# Designing a minibinder for a KNR4-like protein

The target is a putative cell wall assembly/cell proliferation coordinating protein, KNR4-like, from Flavobacteriaceae.

Target sequence: MNLDEIITHWKKSGIKLNDASSVNEILELEEILKFKFPSSFKYLYSRINGFKDYDSNEHMFTIYPLERIKIEYFDNQNINFIPFCDYLVNSHQIGFSKLDSKIYINYITEKNFNDIVANTFEESLIEIINNSDKIY

Starting minibinder, 90 residues: MEFTEEDVEEFERKLRELYREFVAEIEENGEMDRDEINKEFQKLKLEVRDVLEEMLERYAKDKEDIKKIHRIVKDFMEEVREELDRILEQ

Predicted complex (target, then binder):
């Protein structure tokens, strides 16, 4: 399943998606976060800007729009974690580690994150769509 | 505090009460359309999140507890989704 198929899957599932982000919005966020997003992330957000209005998939996961990524990053205690997804309205988050660019779970009751979801952004989206045990 | 089998039973009981309230609201107002049912479902999601957060804050001491609490909620939400599908199918 590639990124275009992932977007089609979300639309077919009835998930409301925000319109595309601009290249400038993505670059501005990279500057603010001091982090370079992988090309798969930039591809996705150039086509859709996360889920609209706190919508979620059938397993209660939400993909954040860019503005919410920024808000949630600064609300986190660990400056090395960049969240782009949550379960059940922020019960736990899935995001990048700035240290190795891999995808981790960040639990609200822990100060540090060490639970890997996937090595790449695209793989993590597939884990989320498949409702993998790795995302809980 | 220690997360015991009695705590699990209480947690599951709280979740089942939320589900019964959700079903009762839908059945009491038998004229709800799909959008109104989805609105009640969003309300249920927030209520379940609040109970989940309470359980994590009160009982979760380590990763094993965190994962156990999340699995209970995962199984519950899957059951709710199945029941919601039946309700919408009529």
């Amino acid at each position: 399943m590639n990124l275009d198929e992932i977007i089609t899957h979300w639309k077919k599932s009835g998930i409301k998606l925000n319109d595309a982000s601009s290249v400038n919005e993505i670059l501005e966020l990279e500057e603010i976060l001091k982090f370079k997003f992988p090309s798969s992330f930039k591809y996705l957000y150039s086509r859709i800007n996360g889920f609209k209005d706190y919508d979620s998939n059938e397993h209660m996961f939400t993909i954040y729009p860019l503005e919410r990524i920024k808000i949630e990053y600064f609300d986190n205690q660990n400056i090395n974690f960049i969240p782009f997804c949550d379960y059940l309205v922020n019960s736990h988050q899935i995001g990048f580690s700035k240290l190795d660019s891999k995808i981790y779970i960040n639990y609200i009751t822990e100060k540090n994150f060490n639970d890997i979801v996937a090595n790449t952004f695209e793989e993590s989206l597939i884990e989320i769509i498949n409702n993998s045990d790795k995302i809980y | 505090m220690e997360f015991t089998e009695e705590d699990v039973e209480e947690f599951e009981r709280k979740l089942r009460e939320l589900y019964r309230e959700f079903v009762a609201e839908i059945e009491e107002n038998g004229e709800m359309d799909r959008d109104e049912i989805n609105k009640e479902f969003q309300k249920l999601k927030l209520e379940v999140r609040d109970v989940l957060e309470e359980m994590l804050e009160r009982y979760a001491k380590d990763k094993e507890d965190i994962k156990k609490i999340h699995r209970i909620v995962k199984d519950f939400m899957e059951e709710v989704r199945e029941e919601l599908d039946r309700i919408l199918e009529q």

All structures and effects on binding described here are computed predictions, not laboratory measurements.

## Where the second and third helices meet the target

In the binder's second helix, Lys45 hydrogen-bonds to the target's Ser56 and rests against Met60 and Leu88, while Glu57 grazes the target's Thr109. Would we regret ordering K45Q/E57L?

No, predicted binding improves, and this variant becomes the parent, the design on which further replacements are made. Gln45 keeps the packing without the hydrogen bond, and Leu57 still only brushes Thr109. Shedding charge near nonpolar groups may help, but the contacts offer no clear explanation.

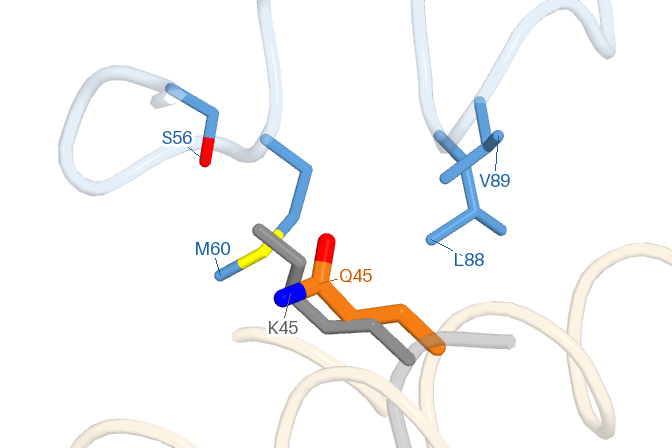
K45Q near the target's Ser56, Met60, Leu88 and Val89, with the old side chain gray, the new one orange and target residues blue. Here and below, any dashes link polar atoms that lie close in one sampled model; the text goes by what most predictions agree on, which may be fewer bonds.

On the same helix, Arg49 lies against the target's Leu88 and Ser91 and hydrogen-bonds to the Val89 backbone. The binder's Leu52 also touches Ser91. Tighter or looser after R49E/L52Q?

Much looser, the prediction says, so the parent stays. Gln52 hydrogen-bonds to Ser91, but Glu49 keeps only its Ser91 contact, and the binder's third helix loses hydrogen bonds too. Glutamate cannot donate to a backbone carbonyl as arginine can, which may be part of the cost.

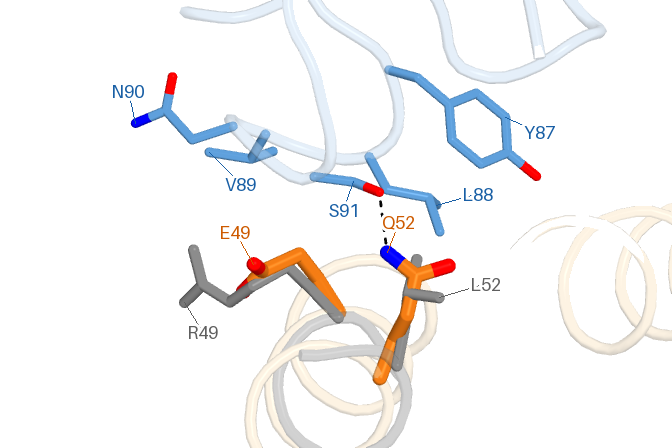
R49E/L52Q beside the target's Tyr87, Leu88, Val89, Asn90 and Ser91.

The binder's Gln45 sits on the target's Met60 and Leu88. In the third helix, Lys63 pairs with the target's Glu110 and Asp115 and hydrogen-bonds to Asn114, while Arg71 pairs with the target's Asp133. Is it true that Q45H/K63R/R71N leaves binding unaffected?

No, predicted binding drops, and we keep the parent. The binder shifts, bringing His45 onto the target's Tyr54 and Val89. Arg63 retains the salt bridges and meets the target's Tyr107, but Asn71 has no lasting partner. The lost charge pair and disturbed packing could both matter.

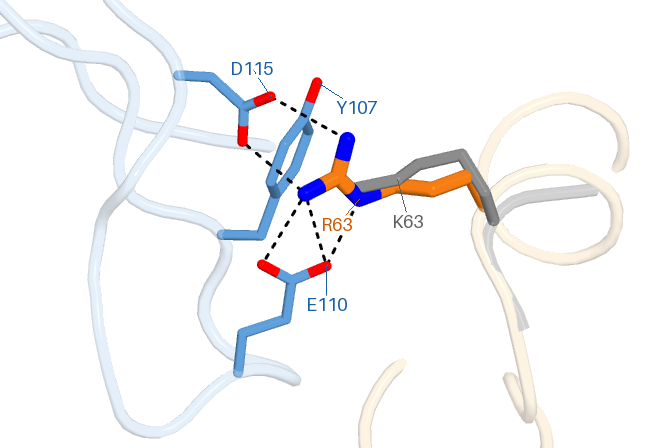
K63R near the target's Tyr107, Glu110 and Asp115, with the old binder laid onto the new pose.

His70, in the binder's third helix, hydrogen-bonds to the target's His92 and leans on Tyr107. Suppose someone claims that H70Q impairs recognition. True?

Not true: recognition is predicted to improve, and this is the new parent. Gln70 hydrogen-bonds to the target's Ser91 and His92 and lies against Tyr87, Leu88 and Ser91. A flexible amide that both donates and accepts hydrogen bonds probably suits this partly polar patch. The whole binder also moves, bringing its second helix to the target's Tyr54 and Glu72, so the benefit may not be purely local.

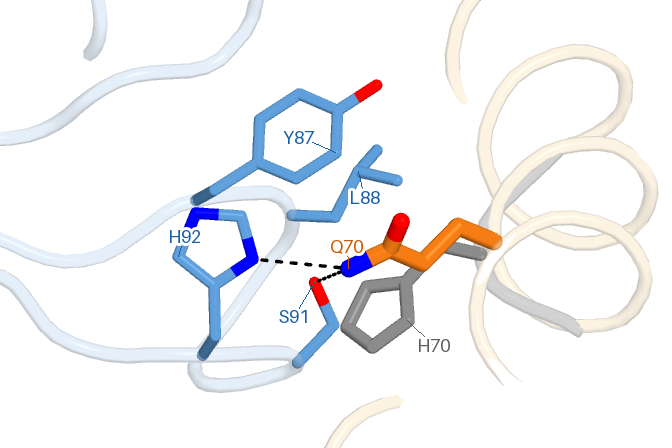
H70Q among the target's Tyr87, Leu88, Ser91 and His92, with the old binder laid onto the new pose.

Farther along that helix, Glu78 only skims the target's Met60. Is E78P an order we would regret?

Probably, since predicted binding gets far worse, and the parent stands. Pro78 makes no steady contact, although the binder's Arg81 gains a salt bridge to the target's Asp55. Proline lacks the backbone NH that a helix needs, so strain in the helix is a likelier cause than losing so faint a contact.

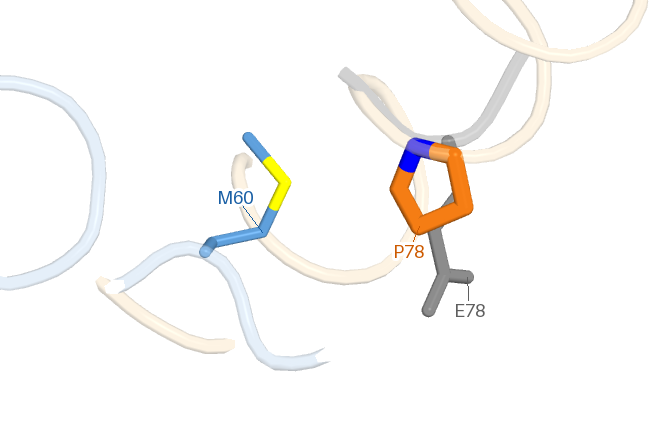
E78P next to the target's Met60.

## The loop around the target's Tyr54

Early in the binder's second helix, Asn38 grazes the target's Lys16, and Gln42 rests on the target's Tyr54. In the third helix, Arg81 hydrogen-bonds to the target's Ser56 and Asn57 backbone and touches Met60. Does N38I/Q42R/R81K make binding tighter or looser?

Tighter, by prediction, and all three replacements are carried forward. Ile38 settles against the target's Asp53 and Tyr54, and Arg42 stays on Tyr54. The binder's Lys81 and Arg34 form salt bridges to the target's Asp55 and Asp53, respectively. Covering the aromatic ring and pairing with the flanking acids plausibly outweighs the new proximity to the target's positive Lys16, Lys52 and Arg68. No single replacement can take the credit.

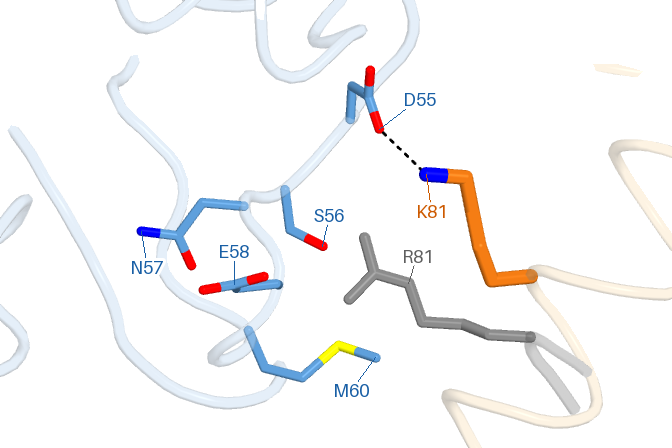
R81K beside the target's Asp55, Ser56, Asn57, Glu58 and Met60.

Lys67, in the binder's third helix, has no steady target partner in this parent. Is it true that K67R makes no difference to binding?

Yes, predicted binding is essentially unaffected, and the parent is retained. Arg67 finds no partner either, as seems reasonable for a swap that preserves charge away from the contact surface.

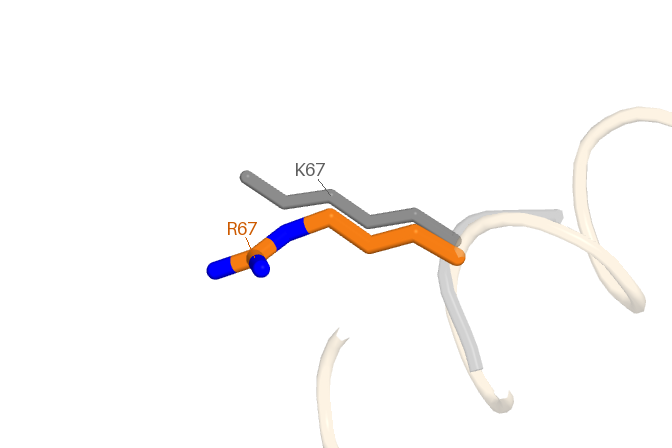
K67R, with no target residue close enough to be drawn.

Phe41, in the binder's second helix, lies against the target's Tyr54. Would it be fair to say that F41Y impairs recognition?

No, modelled recognition holds steady, and Phe41 stays. Tyr41 packs against the same residue. The ring presumably does the work, since the added hydroxyl finds no hydrogen bond to the target.

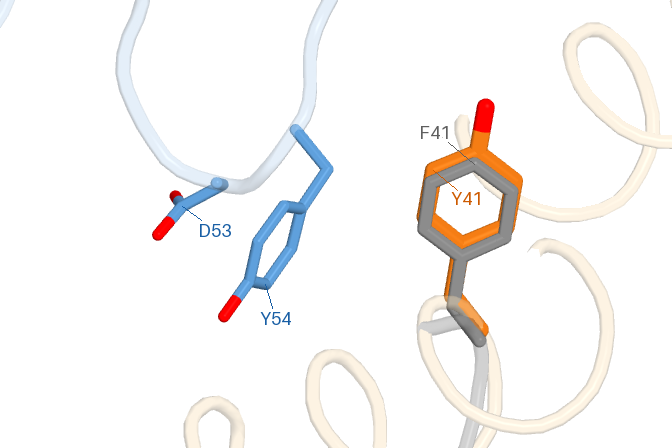
F41Y near the target's Asp53 and Tyr54.

## From the target's Thr109 to Ser91 and Met60

Ala60, in the loop between the binder's second and third helices, touches the target's Thr109. Would we regret A60G?

Not really, as predicted binding is about the same, and the parent remains. Gly60 gives up the contact, suggesting that this methyl group contributes little.

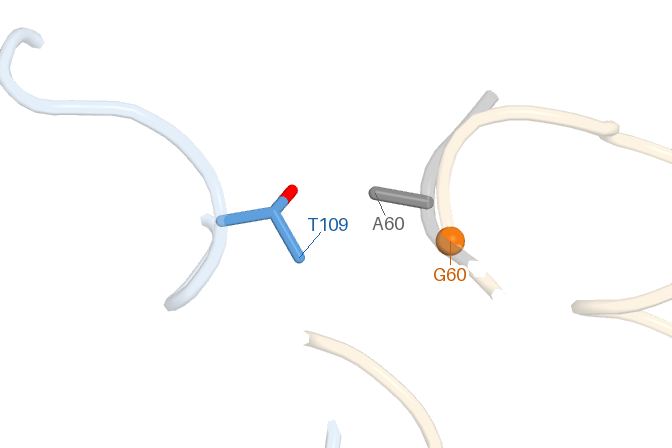
A60G beside the target's Thr109.

The binder's Leu52 rests on the target's Ser91. Neither Glu5 in the first helix nor Leu84 in the third holds a target contact. Should we expect tighter or looser binding from E5P/L52Q/L84R?

Looser, in the model, so none is kept. Pro5 stays clear of the target, Gln52 hydrogen-bonds to Ser91 and the backbones of the target's Leu88 and Val89, and Arg84 pairs with the target's Asp55. These gains do not explain a loss. Polar groups must shed water to make such bonds, and the leucines may also support the binder's own fold.

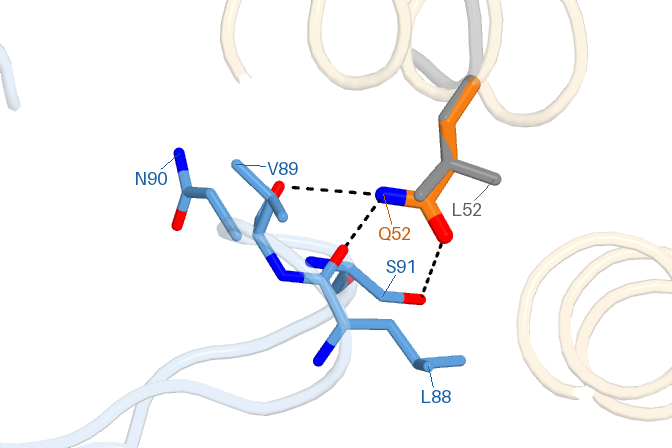
L52Q against the target's Leu88, Val89, Asn90 and Ser91.

Now leave the binder's Glu5 alone and take Glu53, which touches the target's Ile108, along with the same two leucines. Does L52Q/E53R/L84R leave binding as it is?

No, computed binding falls, and the parent is unchanged. Arg53 still touches Ile108, Gln52 bonds to the target's Ser91 and Leu88 backbone, and Arg84 reaches the target's Asp55 and Asp53 backbone. The binder's Arg49 loses its salt bridge to the target's Glu72. A drop without the proline points toward the leucine replacements, without separating them.

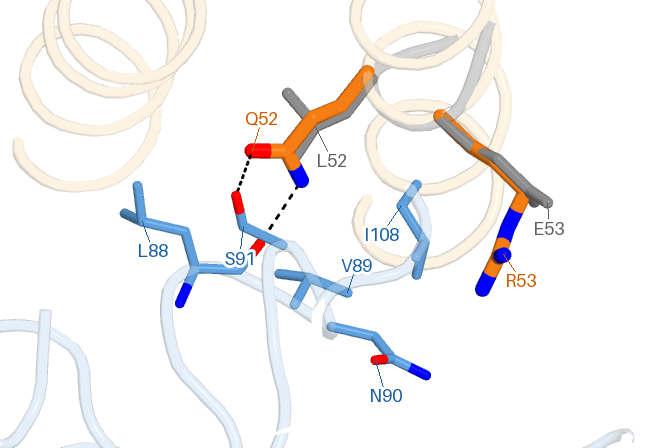
L52Q/E53R near the target's Leu88, Val89, Asn90, Ser91 and Ile108.

Met77, in the binder's third helix, spans the target's Met60 and Val89. True or false: M77V impairs recognition?

True, and the predicted loss is large, so Met77 stays. Val77 touches Met60 but no longer Val89, and the binder's Arg34 loses its pairing with the target's Asp53. Valine is probably too short to bridge this hydrophobic patch, and its branching near the backbone is less favorable in a helix.

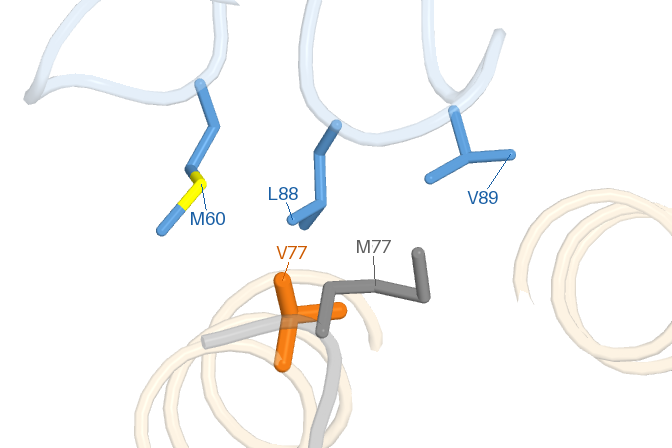
M77V by the target's Met60, Leu88 and Val89.

## Along the second helix and across to the third

In this parent, the binder's Arg49 pairs with the target's Glu72 and touches Asn90, close to the positive Arg68. Would ordering R49I be cause for regret?

Probably, because predicted binding worsens, and we keep arginine. Ile49 packs against the target's Val89 and Asn90 but cannot form the salt bridge, and the binder's Met77 slips off the target's Met60. A long, positive side chain seems to fit here better than a short, nonpolar one.

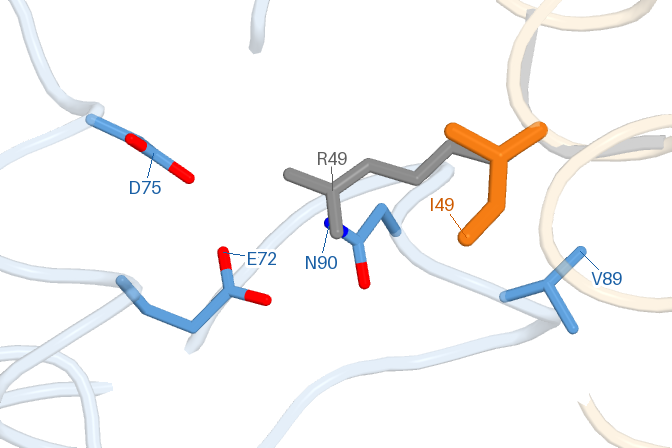
R49I near the target's Glu72, Asp75, Val89 and Asn90.

Glu21, in the binder's first helix, has no regular target contact, while the binder's Glu53 touches the target's Ile108. Tighter or looser with E21D/E53R?

Neither, really, according to the prediction, so the parent continues. Asp21 remains out of contact and Arg53 stays on Ile108, where charge apparently matters little. The binder's Arg49 loses both its bridge to the target's Glu72 and its closeness to Arg68, so that bridge alone may not explain arginine's value.

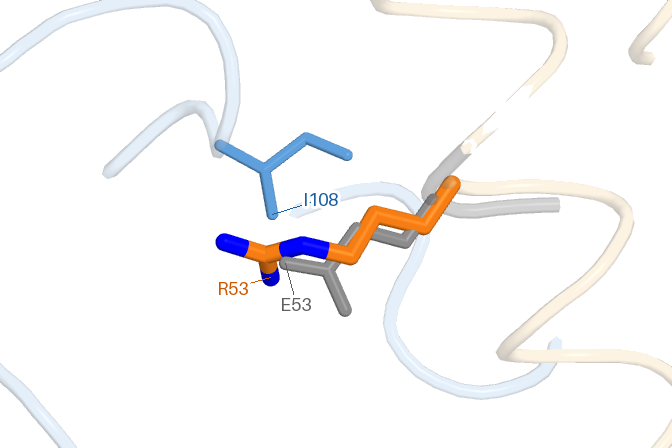
E53R next to the target's Ile108.

The binder's Val48, in the second helix, and Lys67 and Leu84, in the third, all lack steady target contacts. Is binding therefore indifferent to V48A/K67R/L84R?

No, it is predicted to drop, and the variant is set aside. Ala48 just brushes the target's Val89, Arg67 contacts nothing, and Arg84 again engages the target's Asp53 and Asp55. The binder's Met77 leaves the target's Met60. Since K67R alone is neutral, suspicion falls on the two hydrophobic residues, which may brace the binder's helices.

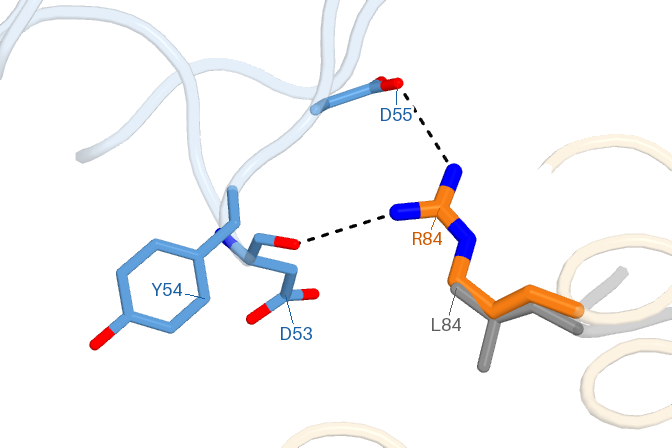
L84R beside the target's Asp53, Tyr54 and Asp55.

Leu57, late in the binder's second helix, rests on the target's Thr109. Is it correct that L57F impairs recognition?

No, predicted recognition is about level, and Leu57 is retained. Phe57 reaches the target's Ile108 as well as Thr109, but extra bulk at this edge seems to add little.

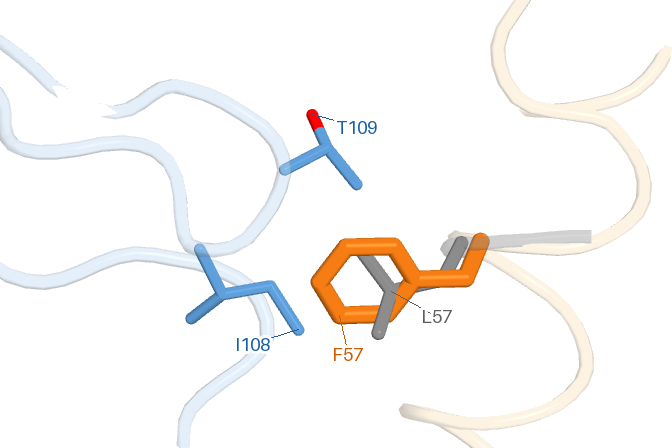
L57F against the target's Ile108 and Thr109.

The binder's Arg42 lies on the target's Tyr54, near Arg68. Its Leu52 and Leu56 both touch the target's Ser91, and Leu56 also meets Ile108. Would we be sorry to have ordered R42E/L52V/L56Y?

Probably: predicted binding is far worse, and the parent holds. Glu42 stays on Tyr54, Val52 scarcely reaches Ser91, and Tyr56 keeps its packing and hydrogen-bonds to Ser91. Meanwhile the binder's Gln70 loses its bond to Ser91, and its Ile38 leaves Tyr54. The tyrosine may compete with Gln70, though any of the three replacements could contribute.

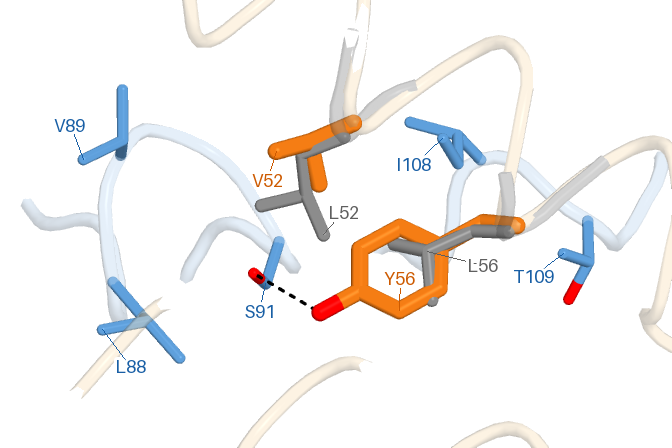
L52V/L56Y near the target's Leu88, Val89, Ser91, Ile108 and Thr109.

In the binder's third helix, Glu78 now packs against the target's Met60. Does E78Y tighten or loosen binding?

Neither, in the model, so Glu78 stays. Tyr78 touches the target's Met60 and Glu58 and hydrogen-bonds to the Glu58 backbone. Tolerance of so different a side chain supports the idea that proline's problem lies in the backbone.

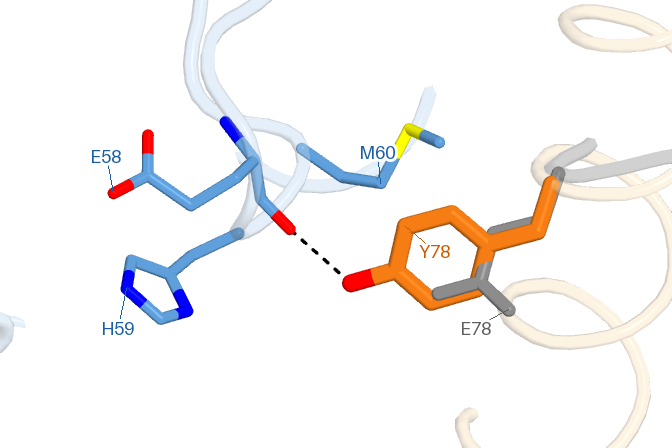
E78Y beside the target's Glu58, His59 and Met60.

Back in the binder's loop, Ala60 touches the target's Thr109. Is it true that A60T leaves binding unaffected?

Yes, the prediction is essentially unchanged, and the parent is kept. Thr60 preserves the contact. With glycine, alanine and threonine faring alike, this position appears undemanding.

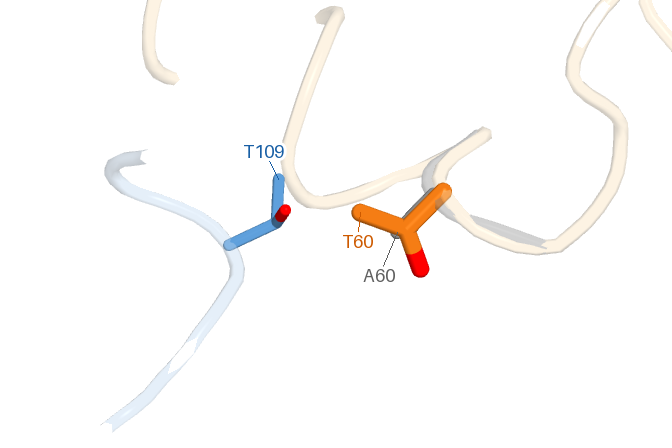
A60T next to the target's Thr109.

## What the target asks of a binder

The best design carries N38I/Q42R/K45Q/E57L/H70Q/R81K. It is predicted to bind far better than the starting design, with a confidently modelled interface.

Final sequence: MEFTEEDVEEFERKLRELYREFVAEIEENGEMDRDEIIKEFRKLQLEVRDVLEEMLLRYAKDKEDIKKIQRIVKDFMEEVKEELDRILEQ

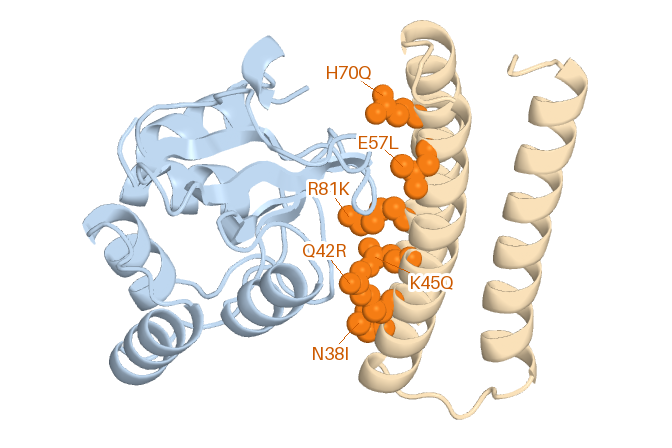
The whole final complex, with the target pale blue, the binder pale orange and side chains that differ from the start as orange spheres.

The predictions favor a binder that covers the target's hydrophobic Met60, Leu88 and Val89 with its third helix, using Val73, Lys74 and especially a long nonpolar side chain like Met77. They also favor glutamine at binder position 70, hydrogen-bonding to the target's Ser91. These two positions have the clearest support from single replacements, along with the binder's Arg49, which faces the target's Glu72 and Asn90.

Around the target's Tyr54, the favored arrangement is packing from the binder's Ile38, Arg42 and an aromatic ring at 41, plus a backbone hydrogen bond from Gln45. The binder's positive Arg34 and Lys81 meet the target's Asp53 and Asp55. Leucines at binder positions 52 and 56 lie over the target's Ser91, while positions 53, 57, 60, 67 and 78 allow some variety.

The predictions disfavor proline within the third helix, a short branched residue at 77 and isoleucine in place of Arg49. Every variant that replaces the binder's Leu52 or Leu84 also has weaker predicted binding, though always alongside other changes. Giving up those leucines for extra hydrogen bonds or salt bridges is best avoided.